The starting design is an 89-residue minibinder modelled against a UspA-like universal stress protein from Nitrososphaera.

Target sequence: MYRKILVPYEGSQFSERAAEHAAYLAKLSGAKVTFLTVTALPSLIYTYNEAVNAAISEAAELLIMSSESPVVRSLKSRVEKCKKRGIDAKLVHTVGDPAMLVLETARKEGTDLIVLGSKGLKGVSKLKVFGSVARKVTELLVCPVLLVH

Starting design: GLVDRLVKKERVTFIIEYEGKEHRVPADIDRYLVRDEEDEDPGSGVILAEASFTVNGKPYEETFIGPRDYPSAEVLELVRLVILRLFAQ

The predicted pose of the binder on its target:
């Protein structure tokens, strides 16, 4: 039985379906659920001065974390609904590369199942849910991923 | 780039109890090893399992991706839980 389920959530219909599946599985197994939302940090800073670029990136991250996006608000509501159903749930909001942070969070928290929403891709193309870091999945994945359609 | 190789093909009938009824669900499960061709580590890769089955007259294809040595028995348990979820919705 699964004990720790990680649900990457970006607010699409696919991540909503993943969240519903994870809640059902957690209810059956008594597992804890972490909803992870990652805000991508844009690659928009190109000056000659690396210190200025770093400062701009740091300021962008602080601004992102200081405001509550619609996705974070929706997840807070979902976490409260899970708690009312007796499901131990929490939200984690981070800034960075979404796929890398999913893999890193799974390792750090000892996740034993990732539930991820996806369109109906076929074959090896299903690894495209990890985007540009699909190769790193072959090195870094520590638990199964259930793709929900 | 990423390439796959079929490493196991099996047909399993799941016994699902839901609302006091027993449901027999045949499923085809194909397991692939997925590797990056450019990775020289012979132990690298992940498994990709595709499960095909029918619930209440509707066909489904569900996918599981896991570490290279993830046990087949655990893949079957995940498939069973998905089938149970589909009866419950």
């Amino acid at each position: 039985m699964y004990r720790k389920i990680l649900v990457p959530y970006e607010g699409s219909q696919f991540s909503e379906r993943a969240a519903e599946h994870a809640a059902y599985l957690a209810k059956l197994s008594g597992a804890k659920v972490t909803f992870l939302t990652v805000t991508a940090l844009p690659s928009l800073i190109y000056t000659y001065n690396e210190a200025v670029n770093a400062a701009i990136s740091e300021a962008a991250e602080l601004l992102i974390m200081s405001s509550e996006s619609p996705v974070v608000r929706s997840l807070k509501s979902r976490v409260e609904k899970c708690k009312k159903r007796g499901i131990d749930a929490k939200l984690v909001h981070t800034v960075g590369d979404p796929a890398m942070l999913v893999l890193e969070t799974a390792r750090k928290e000892g996740t034993d199942l990732i539930v991820l929403g996806s369109k109906g891709l076929k074959g090896v193309s299903k690894l495209k849910v990890f985007g540009s870091v699909a190769r790193k999945v072959t090195e870094l994945l520590v638990c199964p991923v259930l793709l929900v359609h | 780039g990423l390439v796959d190789r079929l490493v196991k093909k099996e047909r399993v009938t799941f016994i699902i109890e839901y609302e006091g009824k027993e449901h027999r669900v045949p499923a085809d499960i194909d397991r692939y090893l997925v590797r990056d061709e450019e990775d020289e580590d012979p132990g690298s890769g992940v498994i990709l399992a595709e499960a095909s089955f029918t619930v209440n007259g509707k066909p489904y294809e569900e996918t599981f991706i896991g570490p290279r040595d993830y046990p087949s028995a655990e893949v079957l348990e995940l498939v069973r839980l998905v089938i149970l979820r589909l009866f419950a919705q």

The binder's fourth strand pairs with a target strand through backbone hydrogen bonds to target Val145 and Leu147. Its helix covers target Tyr2, Tyr24, Leu25 and Leu113, while its other strands meet a stretch that includes target Lys126, Leu127 and Arg135. Every structure and outcome here is a computed prediction, with nothing measured in a laboratory. Each design mutates the current lead, the best binder so far, which at first is the starting design.

Q: Binder loop residue Tyr70 hydrogen-bonds to target Tyr2 and rests on Pro144; Leu78, in the binder's helix, touches both and target Leu113. Does Tyr70Ala+Leu78Lys retain, exceed or fall short of the current lead's predicted binding?

A: It is predicted to fall far short. No reliable pose emerges, so the new contacts are unknown. Removing a ring and putting a charge in a hydrophobic patch could each be costly.

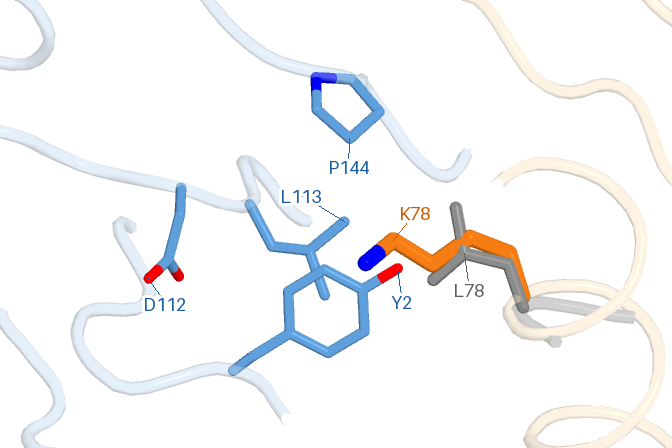
Leu78Lys laid onto the earlier pose by target Tyr2, Leu113 and Pro144, with the old side chain gray, the new one orange and target residues blue. Only one of the repeated predictions is pictured each time, with dashes for its possible hydrogen bonds; the discussion ignores those that don't recur across predictions.

Q: Val34, on the binder's second strand, lies against target Val124 and Leu127. Compared with the current lead, does Val34Tyr improve predicted binding?

A: No, predicted binding is on a par. Tyrosine keeps both contacts and hydrogen-bonds to the backbone of target Gly123 and Val124. Binder Leu2 and Val46 lose some packing, which may cancel the gain.

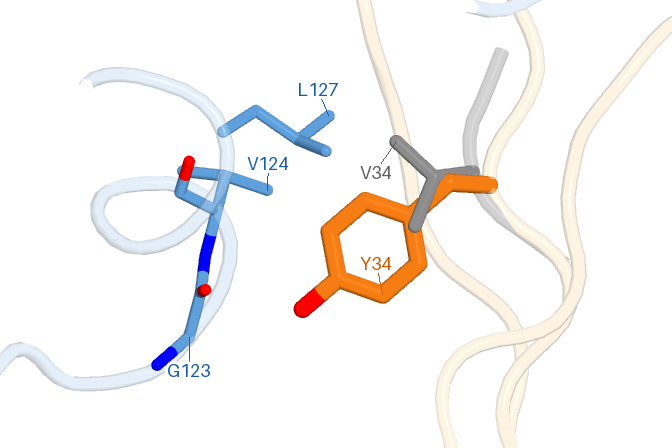
Val34Tyr with target Gly123, Val124 and Leu127.

Q: On the binder's fourth strand, Glu62 grazes target Leu147 through His149, and Pro67 sits against target Leu141, Val142 and Cys143. Does Glu62Asn+Pro67Ile raise, lower or preserve modelled binding?

A: It lowers modelled binding, and the binder cannot be placed with confidence. Proline's compact, rigid ring may suit that target loop, but the two mutations cannot be separated.

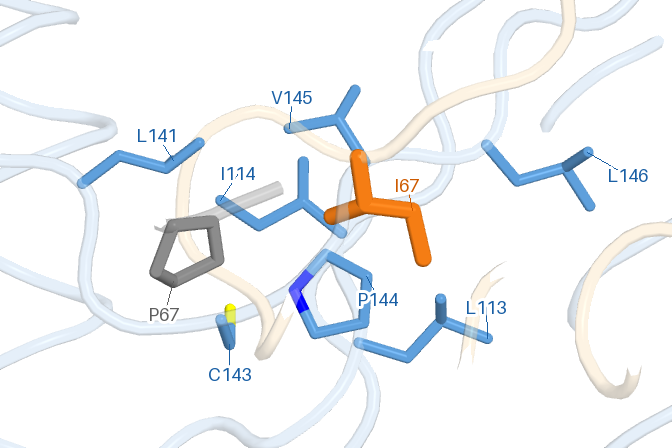
Pro67Ile laid onto the earlier pose by target Leu141, Cys143 and Pro144.

Q: Binder Val46, on the third strand, contacts target Val137, Thr138 and Leu141. Binder Thr63, on the fourth, pairs with target Leu147 and hydrogen-bonds to Lys126. With Val46Met+Thr63Tyr, would predicted binding get stronger?

A: No, it is predicted to weaken instead. The pose is too uncertain to read. Both replacements are larger, so crowding at either site is plausible.

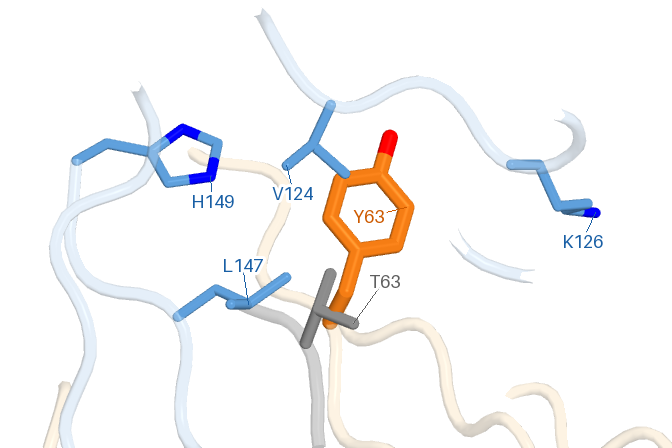
Thr63Tyr with target Lys126, Leu147 and His149.

Q: Asp36, on the binder's second strand, forms a salt bridge with target Arg135, and binder Pro67 meets target Leu141 through Cys143. Could Asp36Lys+Pro67Tyr give a tighter modelled hold?

A: No, the modelled hold is looser, with no dependable pose. Lysine may repel the arginine, or tyrosine may fit poorly in proline's place.

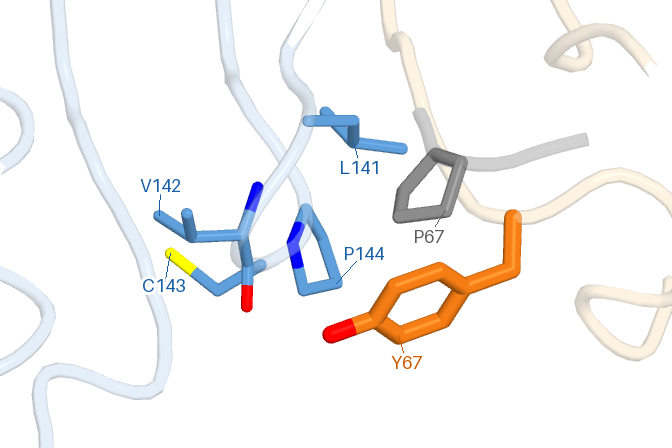
Pro67Tyr with target Leu141 through Pro144.

Q: Binder Thr63 lies in the strand pairing with target Leu147 and hydrogen-bonds to target Lys126. Determine whether Thr63Asp retains, exceeds or falls short of the current lead's predicted binding.

A: It is predicted to exceed it by a wide margin, and becomes the current lead. Aspartate keeps the pairing, forms a salt bridge with target Lys126 and hydrogen-bonds to target His149. Elsewhere, binder Glu38 bridges to target Arg135 and binder Leu48 reaches target Gly123. A short acidic side chain probably works because it complements the lysine without disturbing the paired strands.

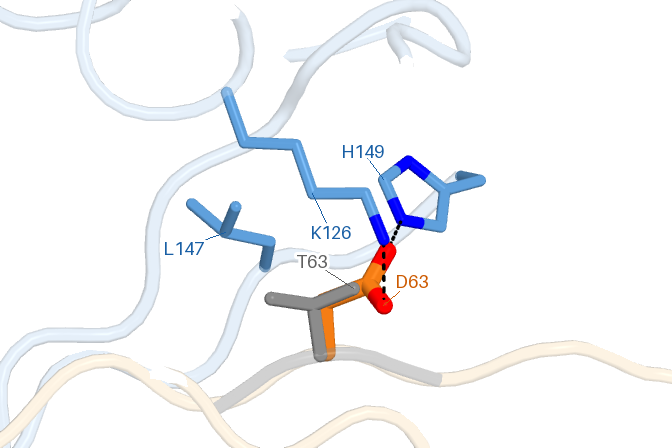
Thr63Asp with target Lys126, Leu147 and His149.

Q: Glu74, in the binder's helix, only brushes target Tyr2. Does Glu74Arg have better predicted binding than the current lead?

A: No, predicted binding declines. Arginine also makes only glancing contact with target Tyr2, which binder Leu81 now touches. These contacts do not explain the decline.

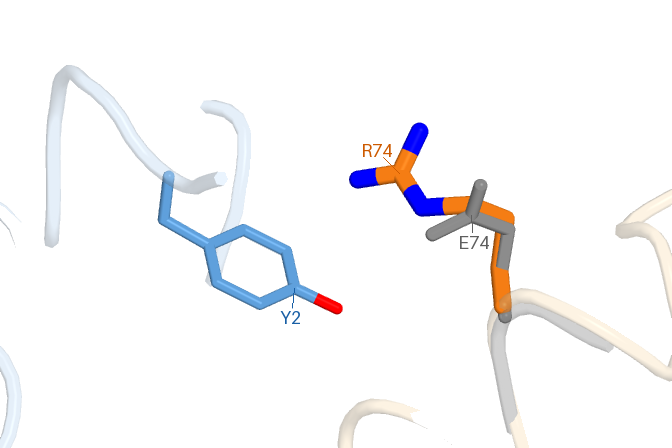
Glu74Arg with target Tyr2.

Q: Binder loop residue Glu38 and strand residue Asp63 form salt bridges with target Arg135 and Lys126, respectively. Indicate whether Glu38Asp+Asp63Ser raises, lowers or preserves computed binding.

A: It lowers computed binding. The shorter Asp38 scarcely reaches target Arg135. Ser63 hydrogen-bonds to target Lys126 but loses the charge pairing and the bond to target His149. The loss at position 63 is a likely cause, given the Thr63Asp result, though either mutation may contribute.

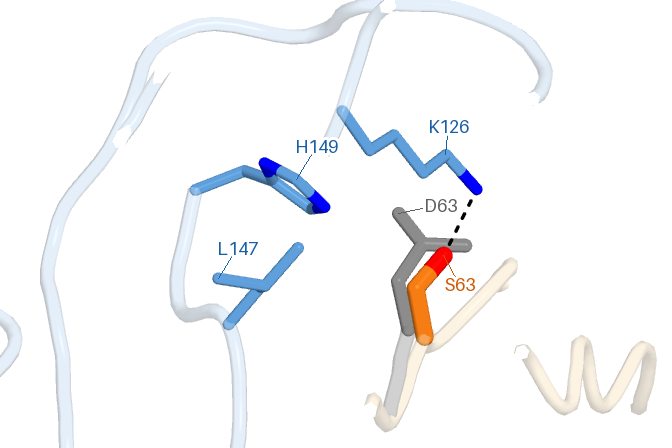
Asp63Ser with target Lys126, Leu147 and His149.

Q: In the binder's helix, Val75 has no lasting target contact, while Arg85 lies against target His21 and Tyr24, hydrogen-bonding to the histidine. If the binder carried Val75Phe+Arg85Ser, would predicted binding strengthen?

A: Yes, it is predicted to strengthen, and both mutations join the current lead. Ser85 keeps a hydrogen bond to target His21, and Phe75 makes no consistent contact. Binder Leu84 and Gln89 now meet target Leu28 and Tyr24, respectively, although binder Glu38 loses its salt bridge. The smaller serine may let the helix end settle, but an indirect effect of phenylalanine is also possible.

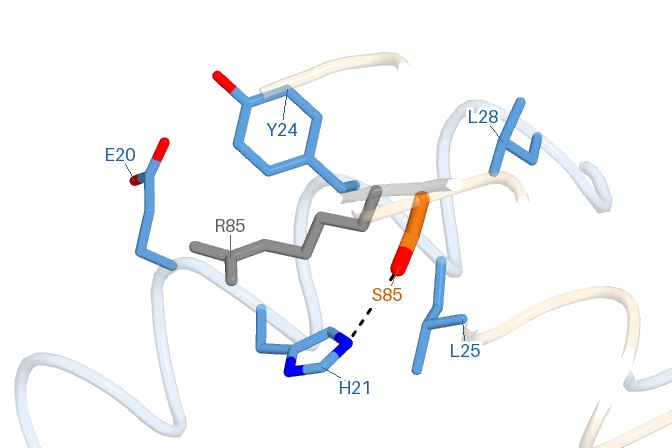
Arg85Ser with target His21, Tyr24, Leu25 and Leu28.

Q: Leu48, on the binder's third strand, rests on target Gly123 and Lys126. Could Leu48Glu tighten the predicted hold?

A: No, the predicted hold is far looser. Glutamate touches target Leu127 instead and forms no salt bridge with Lys126, while binder Val34, Val46 and Pro67 each lose a hydrophobic contact. This site seems to need nonpolar packing despite the nearby lysine, probably because burying a charge is costly.

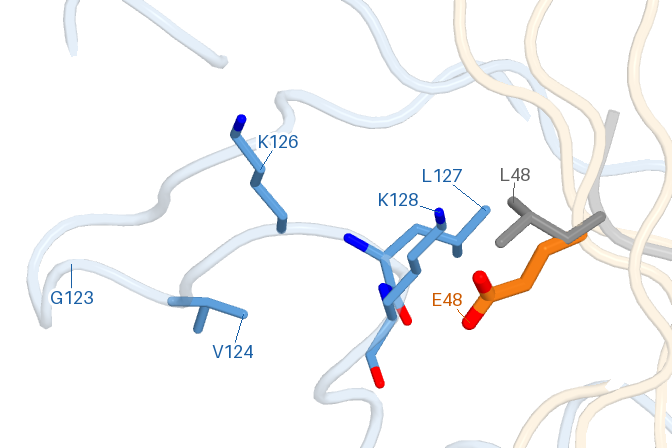
Leu48Glu with target Gly123, Lys126 and Leu127.

Q: Gly66, on the binder's fourth strand, skims target Leu141, Cys143 and Pro144; binder helix residue Glu74 hardly reaches target Met1 and Tyr2. Does Gly66Met+Glu74Arg retain, exceed or fall short of the current lead's computed binding?

A: Its computed binding exceeds the lead's, and both mutations carry forward. Met66 lies on target Pro144. Arg74 forms a salt bridge with target Asp112 and backbone-mediated hydrogen bonds with target Met1 and Tyr2. Binder Leu81 gains target Ser29, while binder Val82 leaves target Leu146. Glu74Arg alone was unfavorable in an earlier lead, so methionine may supply the gain, or the changed surroundings may let arginine find its partners.

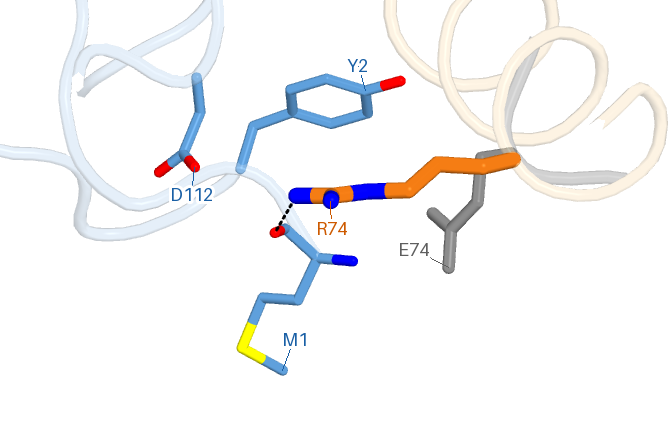
Glu74Arg with target Met1, Tyr2 and Asp112.

Q: Binder strand residue Asp36 now touches target Arg135 without a salt bridge. Compared with the current lead, does Asp36Gln improve expected binding?

A: No, expected binding is on a par. Glutamine also rests on the arginine, while binder Leu2 loses target Ala134 and Arg135. The negative charge appears dispensable here.

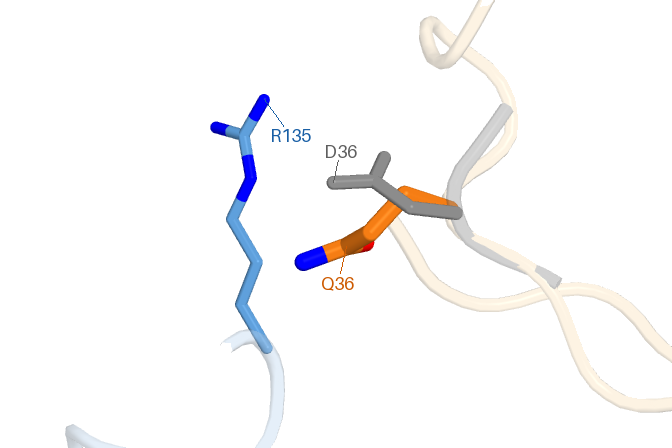
Asp36Gln with target Arg135.

Q: Binder loop residue Tyr70 hydrogen-bonds to target Tyr2 and covers Pro144. Does Tyr70Phe raise, lower or preserve predicted binding?

A: It preserves predicted binding. The ring stays on target Pro144 without the hydrogen bond. Binder Arg74 loses its salt bridge, while binder Ile65 and Val82 gain packing against target Val145 and Leu146. The lost polar contacts are probably either minor or offset by that packing.

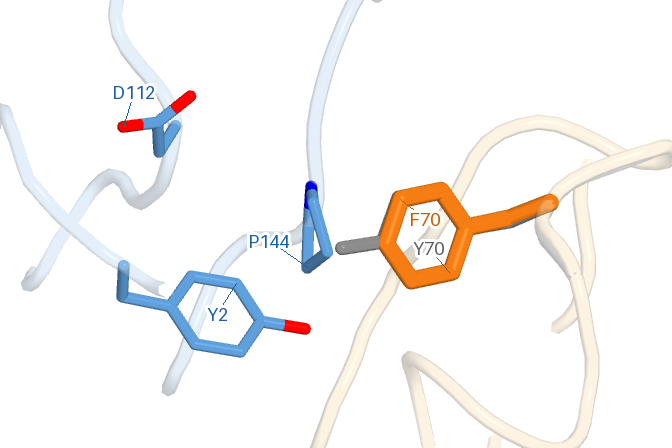
Tyr70Phe with target Tyr2, Asp112 and Pro144.

Q: Glu77, in the binder's helix, hydrogen-bonds to the backbone of target Met1. If the binder carried Glu77Tyr, would modelled binding get stronger?

A: No, modelled binding stays about the same. Tyrosine gives up that bond and leans on target Tyr2, apparently an even trade.

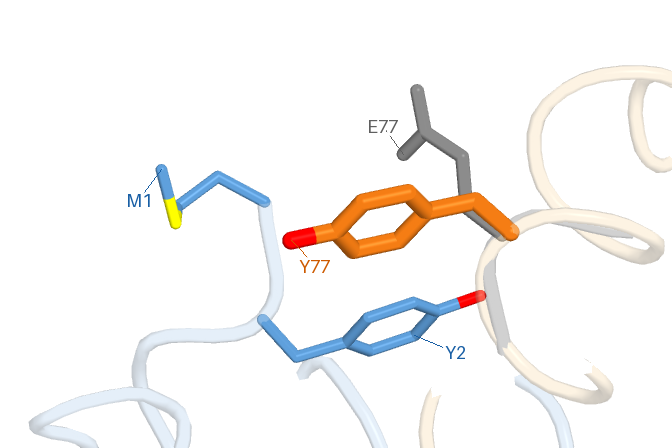
Glu77Tyr with target Met1 and Tyr2.

Q: Val46, on the binder's third strand, sits against target Val137 and Thr138. Could Val46Thr give a tighter predicted hold?

A: No, the predicted hold stays similar. Threonine only grazes those residues, while binder Leu2 and Ile65 gain contacts with target Val124 and Val145. Its valine-like size may make the added polarity tolerable.

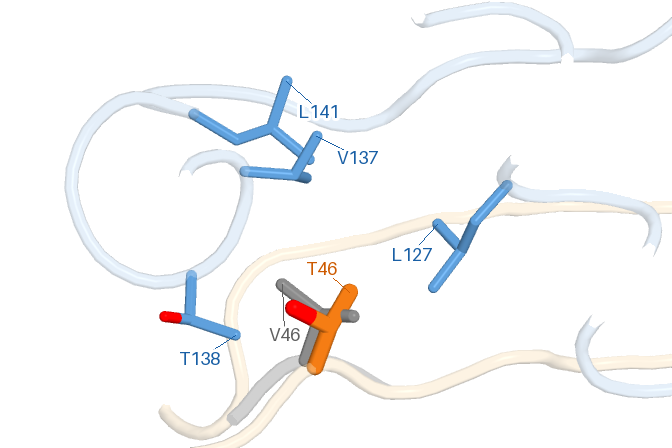
Val46Thr with target Leu127, Val137, Thr138 and Leu141.

Q: Binder strand residue Pro67 contacts target Leu141 through Cys143, and binder helix residue Arg74 bonds with target Met1, Tyr2 and Asp112. Determine whether Pro67Trp+Arg74Ala retains, exceeds or falls short of the current lead's predicted binding.

A: It is predicted to fall short. Tryptophan keeps target Val142 and Cys143 but loses Leu141, and alanine makes none of arginine's bonds. New contacts, including a salt bridge from binder Glu61 to target Lys126, apparently do not compensate. Either mutation could be responsible.

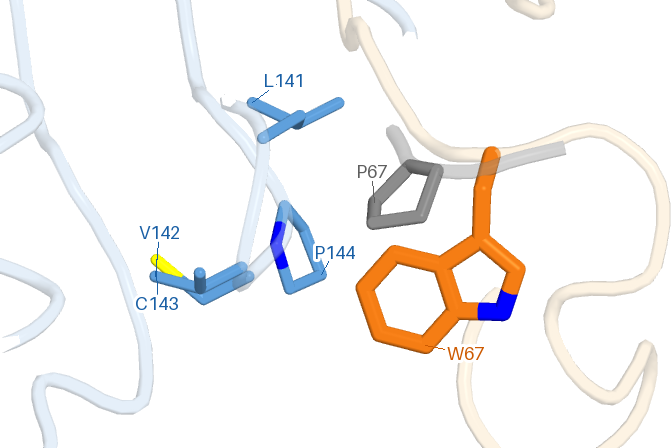
Pro67Trp with target Leu141 through Pro144.

Q: Asp36, on the binder's second strand, rests against target Arg135. Does Asp36Tyr improve predicted binding over the current lead?

A: No, predicted binding is comparable. Tyrosine lies against target Arg135 and Thr138 and hydrogen-bonds to the arginine's backbone. Binder Leu2 trades target Ala134 and Arg135 for Val124, suggesting that contacts are redistributed with little net gain.

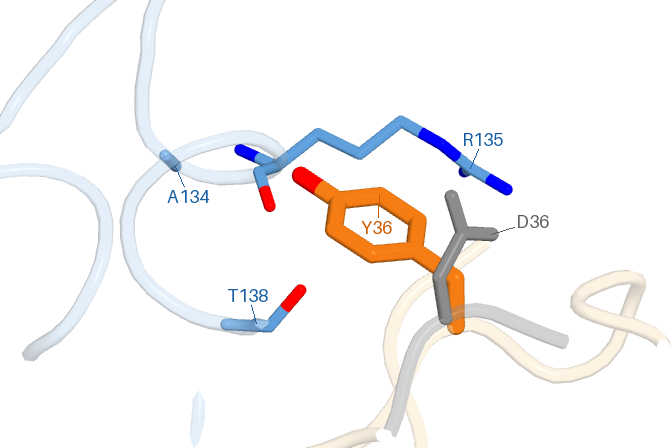
Asp36Tyr with target Ala134, Arg135 and Thr138.

The best design overall carries Thr63Asp+Gly66Met+Glu74Arg+Val75Phe+Arg85Ser. It is predicted to bind far better than the starting design, with a confidently modelled interface.

Final design: GLVDRLVKKERVTFIIEYEGKEHRVPADIDRYLVRDEEDEDPGSGVILAEASFTVNGKPYEEDFIMPRDYPSARFLELVRLVILSLFAQ

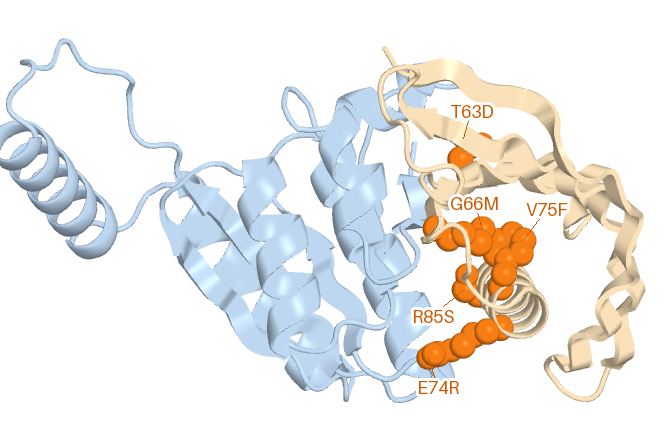
The final complex, with the target pale blue, the binder pale orange and side chains that differ from the start as orange spheres.

The predictions favor a binder that pairs its fourth strand with target Val145 and Leu147 and flanks that pairing with hydrophobic side chains, including binder Leu48, Phe64, Ile65 and Leu78. The clearest preference is for aspartate at binder position 63, facing target Lys126 and His149. Binder Met66 with Arg74, and Phe75 with Ser85, are favored as pairs, with individual credit unresolved. At binder position 70, either tyrosine or phenylalanine can cover target Pro144. Binder positions 34, 36 and 77 accept tyrosine, 36 also glutamine, and 46 threonine, all without predicted gain.

The predictions argue against glutamate at binder position 48 and against assuming that Arg74 helps alone. Less certainly, since the evidence comes from paired mutations, they favor keeping binder Pro67 and the ring at 70, and avoiding lysine at 36 or 78 and bulky side chains at 46 or 63.